# Side-chain swaps in a minibinder against acetaldehyde dehydrogenase

The target was acetaldehyde dehydrogenase from Paracoccaceae, possibly a single domain of it.

Target sequence: MEATDAARALLAAIVADHGPVLLILSGGCCDGTAPMCYPEGEFLLAPDDLRIGAVDGAAVYLPAGLAPLWQGGLTLDAVPGRGGGVFSLDNGREAHFVARSAVCLKP

Starting binder: GPHYHFKSLEALVDAIEEIFRTSGLSKKAEERYLKVKEAAKDPAVFYRDALDVFANLVRMRDAKRAAQ

Predicted starting complex, target first:
Amino acid sequence: MEATDAARALLAAIVADHGPVLLILSGGCCDGTAPMCYPEGEFLLAPDDLRIGAVDGAAVYLPAGLAPLWQGGLTLDAVPGRGGGVFSLDNGREAHFVARSAVCLKP
Amino acid sequence: GPHYHFKSLEALVDAIEEIFRTSGLSKKAEERYLKVKEAAKDPAVFYRDALDVFANLVRMRDAKRAAQ
């Protein structure tokens, strides 16, 4: 799946610090929704989560109930600033992940 | 997904910890949850994000029960 250079750089930094990770959209339906980045494990991945792709070896998941909202595709991006949820590995970093809709991507 | 609401952060925390205690889910996941809870500085922000944790734990517990 598509990812910007900013997202790939943030992901690489997190993997260097924490080892293998996954990404999952836990909520939201629009461009700019923040995916969560978690260590690989059972904690935050339910059996009905759909694997929609991977970025540099990190699998990307979407709860089945959200799939209709992202029919146009998803690009992984990252933006400057402290963001990410408190359980996400991008929390407290200088950048945080955002999901971009292929239909509504910003320039 | 289902919307969950709790009267207090304590009620949400109790519910999360009960699922970990009763469902045999990953110890690594529980340890990470406890580390984040201990480090939390803003209760409203923690509550918001812990609701997502609770929702995922319920889905994992229900899936495990269905698989027997």
């Amino acid at each position: 799946m598509e990812a910007t250079d900013a997202a790939r750089a943030l992901l690489a930094a997190i993997v260097a610090d924490h080892g293998p990770v996954l990404l999952i959209l836990s909520g939201g339906c629009c461009d700019g929704t923040a995916p969560m980045c978690y260590p690989e494990g059972e904690f935050l991945l339910a059996p009905d989560d759909l694997r929609i792709g991977a970025v540099d070896g990190a699998a990307v998941y979407l709860p089945a109930g959200l799939a209709p909202l992202w029919q146009g595709g998803l690009t992984l991006d990252a933006v400057p600033g402290r963001g990410g949820g408190v359980f996400s590995l991008d929390n407290g970093r200088e950048a945080h992940f955002v999901a971009r809709s292929a239909v509504c991507l910003k320039p | 997904g289902p919307h969950y609401h709790f009267k207090s952060l304590e009620a949400l925390v109790d519910a999360i910890e009960e699922i970990f205690r009763t469902s045999g889910l990953s110890k690594k996941a529980e340890e990470r949850y406890l580390k984040v809870k201990e480090a939390a500085k803003d209760p409203a922000v923690f509550y918001r994000d812990a609701l997502d944790v609770f929702a995922n734990l319920v889905r994992m517990r229900d899936a495990k029960r269905a698989a027997q």

All structures and binding changes described here were computed predictions, not measurements.

## 1. Arg59→Asn

Binder Arg59, on helix 3, lay against target Ala46 and formed salt bridges with target Asp48 and Asp49. With Asn, predicted affinity went down, and the starting binder remained the working design. Asn59 still touched Ala46, but the salt bridges were gone, suggesting that this acidic patch favored a long, positive side chain.

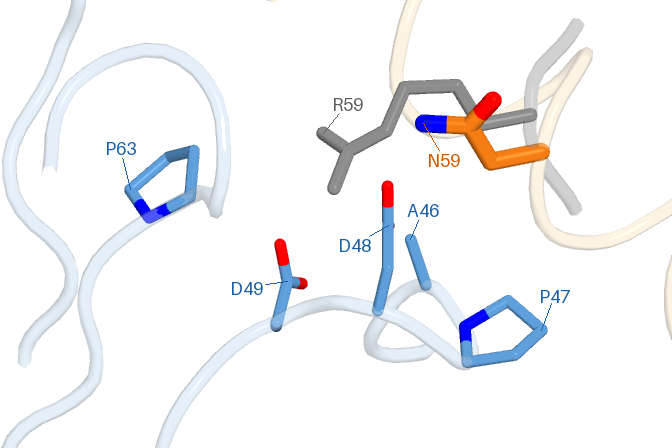
Arg59→Asn near target Ala46, Asp48 and Asp49, with the old side chain gray, the new one orange and target residues blue. These views use one predicted model apiece and draw its polar contacts as dashes; the text counts only contacts that most of the models share.

## 2. Arg59→Leu

The same arginine, paired with the target's aspartates, was changed to leucine. Modelled binding was compromised, and the swap was dropped. The variant could not be placed reliably; like Asn, Leu presumably lacked the charge and reach to engage the aspartates.

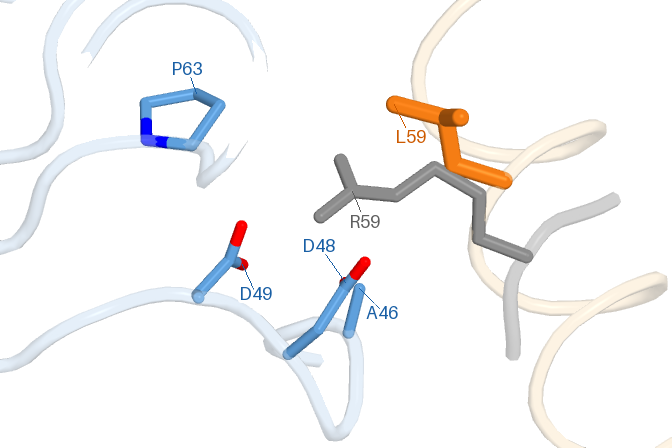
Arg59→Leu near target Ala46, Asp48 and Asp49.

## 3. Ala29→Ser, Val45→Met and Asp52→Gln

Binder Ala29, on helix 2, rested on target Phe43, while Val45 and Asp52, on helix 3, grazed target Val86 and Ser26 respectively. The variant was predicted to be about indistinguishable from the working design and was not kept. Ser29 hydrogen-bonded to the Phe43 backbone, Gln52 settled against Ser26 and Met45 stayed peripheral. Binder Val53 lost Phe43, so small gains and losses may have cancelled.

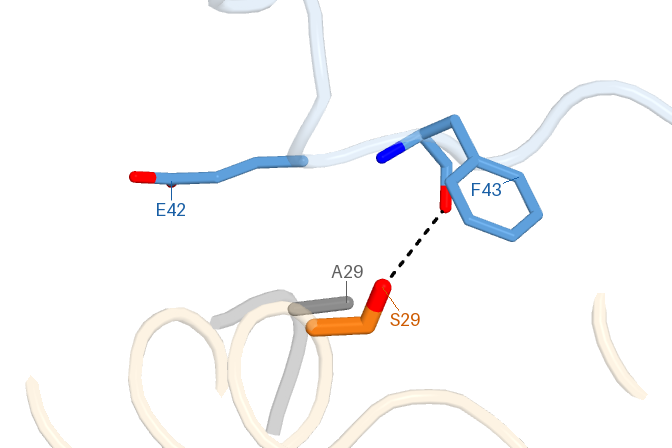
Ala29→Ser beside target Glu42 and Phe43.

## 4. Asp49→Asn, Met60→Lys and Ala63→Lys

On helix 3, binder Asp49 lay along the target's Gly85–Phe87 loop and hydrogen-bonded to the Val86 backbone. Binder Met60 touched target Phe43, and Ala63 touched target Pro47. Predicted affinity fell sharply, and the swaps were discarded. No dependable binding arrangement emerged. Removing the carboxylate or putting lysines at nonpolar contacts could each have contributed.

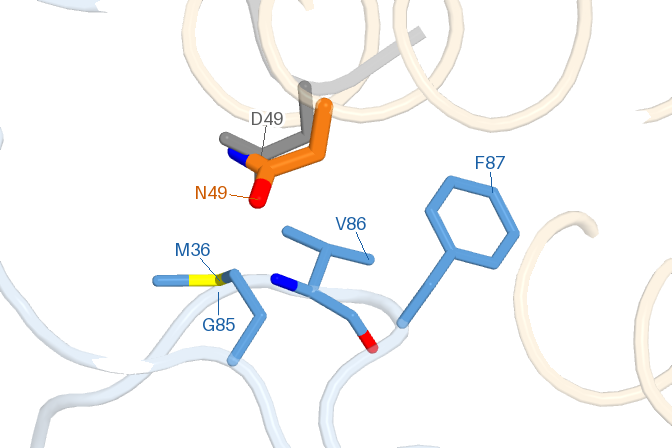
Asp49→Asn beside target Gly85, Val86 and Phe87.

## 5. Val53→His

Binder Val53, on helix 3, contacted target Phe43 and Phe87. Modelled affinity improved, and this variant became the working design. His53 retained those contacts, reached target Tyr38 and hydrogen-bonded to target Glu42. The binder also shifted, bringing its Arg32 and Phe54 against Phe87 and drawing Ala29 off Phe43. A ring able to hydrogen-bond plausibly suited this partly aromatic, partly acidic site.

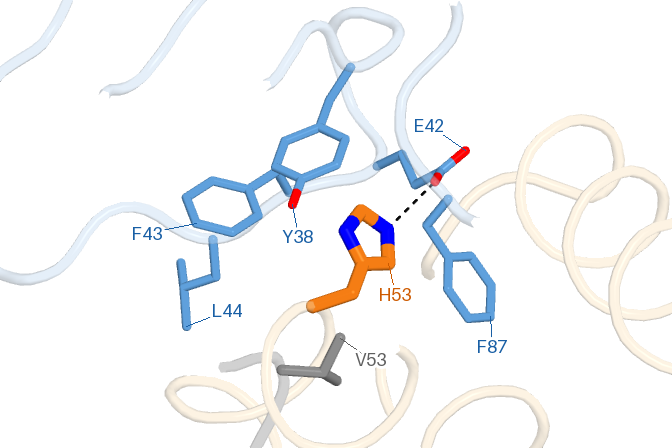
Val53→His among target Tyr38, Glu42, Phe43 and Phe87.

## 6. Val36→Thr, Ala50→Ser and His53→Phe

All three binder residues touched target Phe87. Val36, on helix 2, also met target Val86, and His53 was hydrogen-bonded to target Glu42. The variant was predicted to bind more loosely than the working design and was set aside. In a shifted arrangement, Thr36 kept its contacts, Ser50 only brushed Phe87, and Phe53 touched Phe87 alone. The lost hydrogen bond or the hydroxyls beside a nonpolar ring may have been responsible.

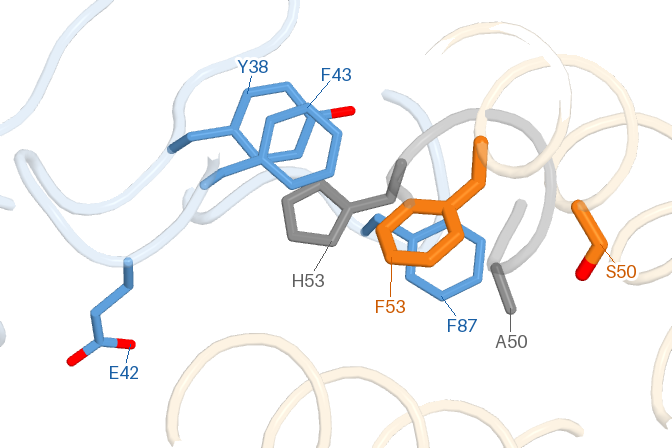
His53→Phe and Ala50→Ser near target Tyr38, Glu42, Phe43 and Phe87.

## 7. Asp49→Trp

Binder Asp49 sat against target Gly85 and Val86, hydrogen-bonding to the Val86 backbone. Tryptophan sent predicted affinity far down and was rejected. The complex was not modelled with confidence. The bulky indole probably could neither fit so close to the loop nor replace the carboxylate as a hydrogen-bond acceptor.

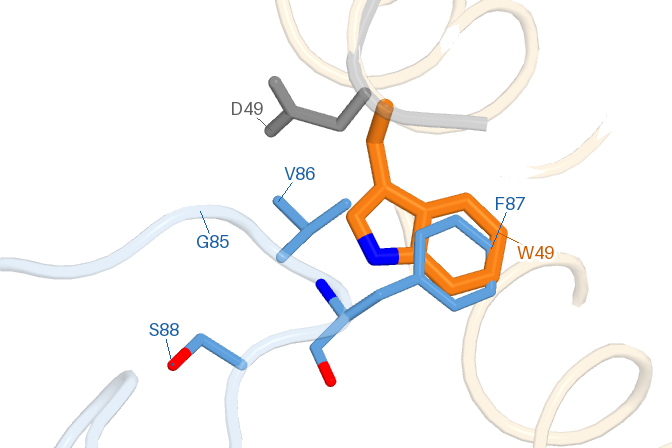
Asp49→Trp, overlaid on the earlier design's pose, by target Gly85 to Ser88.

## 8. Arg32→Leu, Phe46→Asp and Leu57→Phe

Binder Arg32, on helix 2, touched target Pro39, Phe87 and Leu89, formed a salt bridge with Glu42 and hydrogen-bonded to the Phe87 backbone. On helix 3, Phe46 met target Phe87 and Leu57 met target Leu44. Modelled binding was severely compromised, and none of the swaps was retained. No reliable placement was found. The loss of arginine's polar bonds, a charge beside Phe87 and extra bulk at Leu44 were all possible causes.

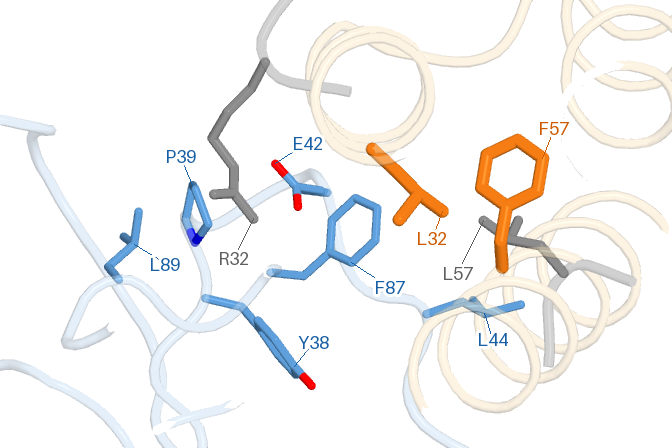
Arg32→Leu and Leu57→Phe, overlaid on the earlier design's pose, near target Pro39, Glu42, Leu44, Phe87 and Leu89.

## 9. Ala50→Leu

The methyl group of binder Ala50, on helix 3, rested against target Phe87. The leucine variant was predicted to be much looser than the working design and was dropped. Leu50 still touched Phe87, but the binder moved: its Arg32 lost packing against target Pro39 and Phe87, and His53 left target Tyr38. The larger side chain apparently wedged the surfaces apart.

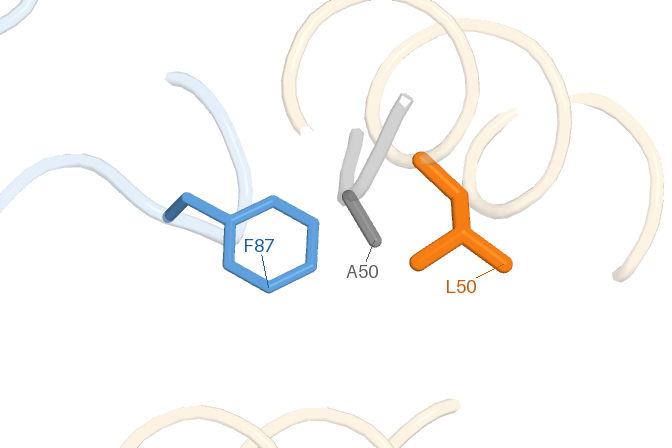
Ala50→Leu against target Phe87.

## 10. Ala29→Gln

Binder Ala29 by now lay against target Glu42. Predicted affinity went up with glutamine, which was carried forward. Gln29 kept that contact and hydrogen-bonded to the Glu42 backbone. The binder shifted, so that its Asn56 also bonded to that backbone and touched target Phe43, while His53 left target Tyr38. The long amide side chain likely helped by reaching exposed backbone that alanine could not bond to.

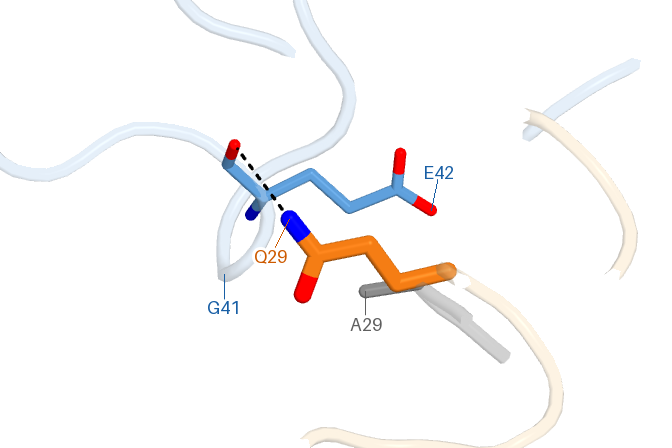
Ala29→Gln beside target Gly41 and Glu42.

## 11. Asp49→Gln

Binder Asp49 touched target Val86 and Phe87 and retained its bond to the Val86 backbone. Modelled affinity was reduced, so Asp stayed. Gln49 preserved these interactions and added target Gly85, so the contacts did not explain the decline. A short, charged acceptor may simply have suited the loop better.

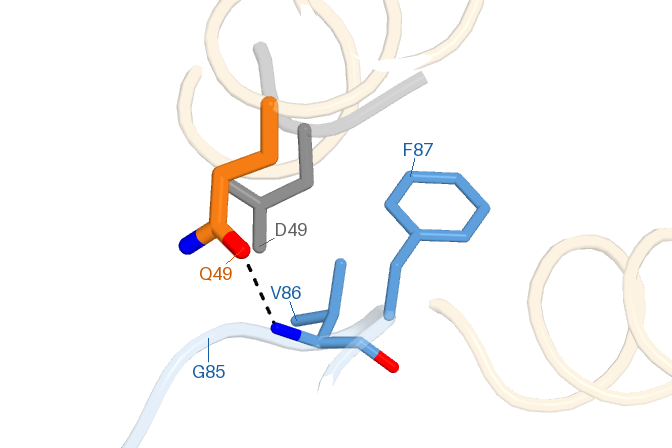
Asp49→Gln along target Gly85, Val86 and Phe87.

## 12. Gln29→Tyr, Arg32→Phe and His53→Met

Binder Gln29 bonded to the backbone of target Glu42, while Arg32 paired with the Glu42 side chain and bonded to the target's Phe87 backbone. Binder His53 now touched only Phe87. Binding was predicted to be far looser than for the working design, which was retained. The variant's position on the target was uncertain. Replacing the polar residues of helix 2 with rings was a plausible cause, though no swap was isolated here.

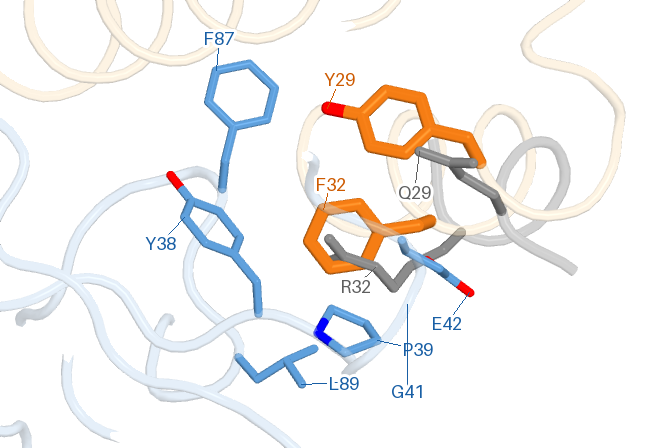
Arg32→Phe and Gln29→Tyr near target Pro39, Glu42, Phe87 and Leu89.

## 13. Asn56→Leu

Binder Asn56, on helix 3, touched target Phe43 and hydrogen-bonded to the backbone of target Glu42 and Leu44. Predicted affinity dropped steeply, and the swap was rejected. No convincing complex was obtained. Leucine resembles asparagine in size but cannot hydrogen-bond through its side chain, which pointed to the amide as the important feature.

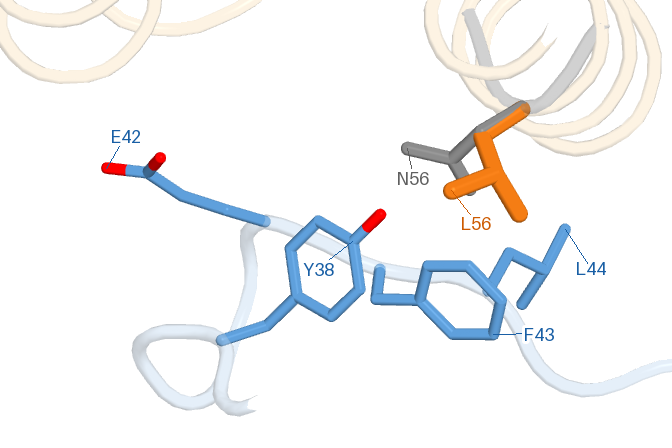
Asn56→Leu, overlaid on the earlier design's pose, near target Glu42, Phe43 and Leu44.

## 14. Arg32→Leu

Binder Arg32, which linked target Glu42 to the Phe87 backbone and lay against Pro39 and Leu89, was now swapped alone. Modelled binding was badly impaired, and Arg was kept. The variant had no well-defined placement. Hydrophobic character evidently could not substitute for the salt bridge and backbone bond, and this swap may have been enough to explain step 8.

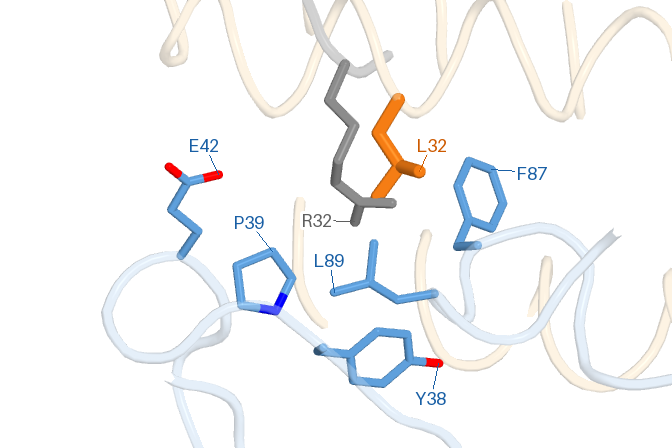
Arg32→Leu among target Pro39, Glu42, Phe87 and Leu89.

## 15. His53→Val

This swap restored the original residue at binder position 53, where histidine's remaining contact was target Phe87. The variant was predicted to bind more tightly and became the working design. Val53 likewise touched only Phe87, so the contacts offered no direct explanation. Histidine had lost the Glu42 bond it made in step 5, and without that partner a compact nonpolar residue may have fitted better.

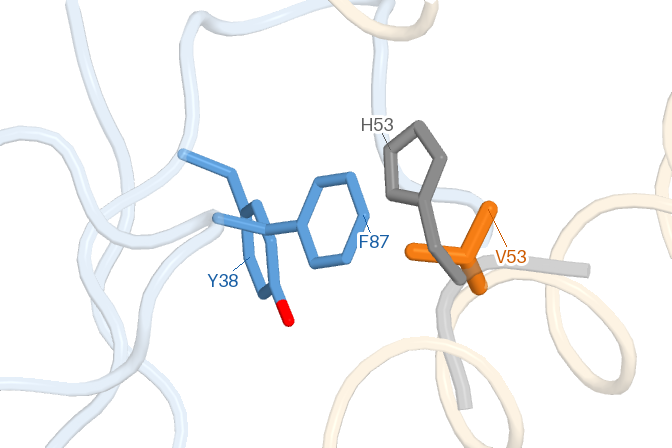
His53→Val near target Tyr38 and Phe87.

## 16. Glu31→Arg, Val36→Ile and Val45→Ala

Binder Glu31, on helix 2, had no consistent target contact. Val36 lay against target Val86 and Phe87, and Val45 skimmed Val86. Predicted affinity rose, and all three swaps were carried forward. The contacts were unchanged. Ile36 may have filled the nonpolar site more fully, or Arg31 may have complemented the target's negative charge from a distance, but the contributions were not separated.

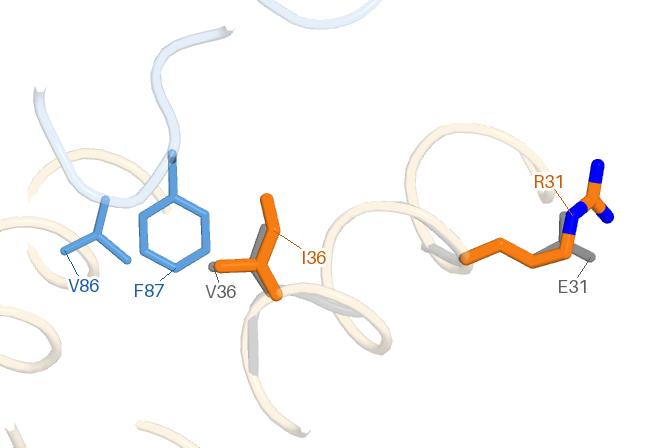
Val36→Ile and Glu31→Arg, shown with target Val86 and Phe87.

## 17. Arg32→Phe

Binder Arg32 still bridged target Glu42 and the Phe87 backbone, flanked by target Pro39 and Leu89. Modelled affinity was heavily compromised, and the swap was discarded. The variant could not be positioned with confidence. As with leucine, a nonpolar side chain presumably left arginine's polar partners unsatisfied.

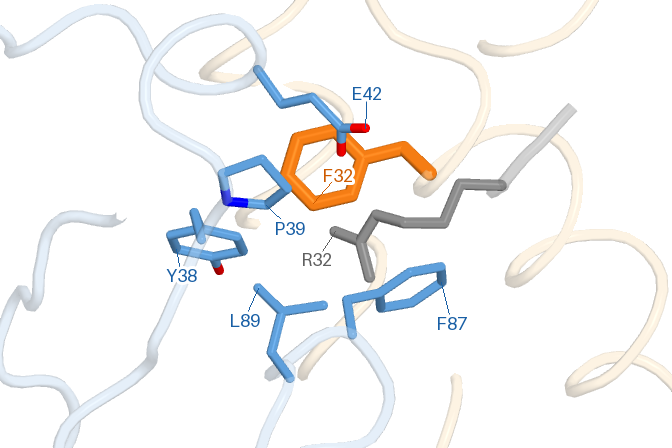
Arg32→Phe, overlaid on the earlier design's pose, among target Pro39, Glu42, Phe87 and Leu89.

## 18. Gln29→Leu

Binder Gln29 lay against target Glu42 and hydrogen-bonded to its backbone. The variant was predicted to be far looser than the working design, so Gln remained. Leu29 kept the contact but lost the bond, while binder Arg32 left target Leu89 and Met60 left Glu42. This suggested that glutamine's benefit came from its amide rather than its bulk.

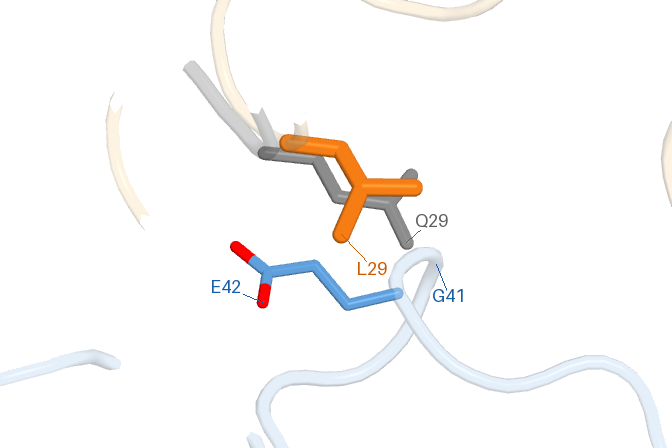
Gln29→Leu beside target Gly41 and Glu42.

## The best design and what the target favored

The best design came from step 16 and differed from the start by Ala29→Gln, Glu31→Arg, Val36→Ile and Val45→Ala. It was predicted to bind far better than the starting binder, through a confidently modelled interface.

Final binder: GPHYHFKSLEALVDAIEEIFRTSGLSKKQERRYLKIKEAAKDPAAFYRDALDVFANLVRMRDAKRAAQ

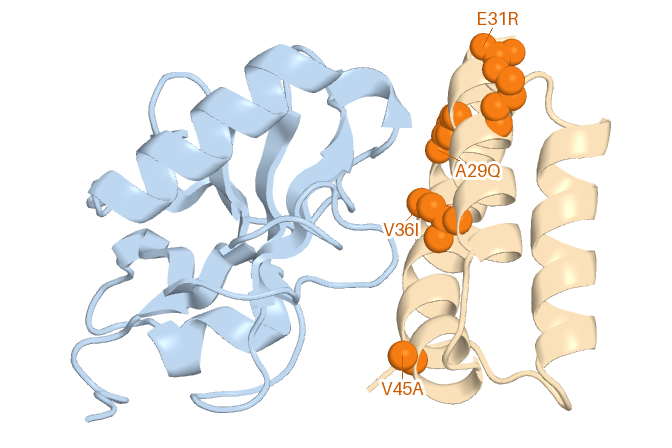
The final complex, with the target pale blue, the binder pale orange and side chains that differ from the start as orange spheres.

The predictions favored a close-fitting nonpolar surface around target Phe87, supplied by binder Tyr33, Ile36, Phe46, Ala50 and Val53. Position 50 needed to stay small. Position 53 depended on its surroundings: histidine was preferred when it could bond to target Glu42, and valine when it could not.

Around this core, the predictions favored polar side chains that engaged the target's loops. Binder Arg32 linked Glu42 to the Phe87 backbone, and the short, acidic Asp49 bonded to the Val86 backbone. The amides of binder Gln29 and Asn56 bonded to the backbone of Glu42 and, for Asn56, Leu44. Arginine was also preferred at binder position 59, although it was tested only while paired with the target's aspartates; in the final complex it bonded to the target's Leu44 backbone.

The changes to avoid, by these predictions, were hydrophobic replacements at binder positions 29, 32, 56 and 59, longer or bulkier residues at 49, and added bulk at 50.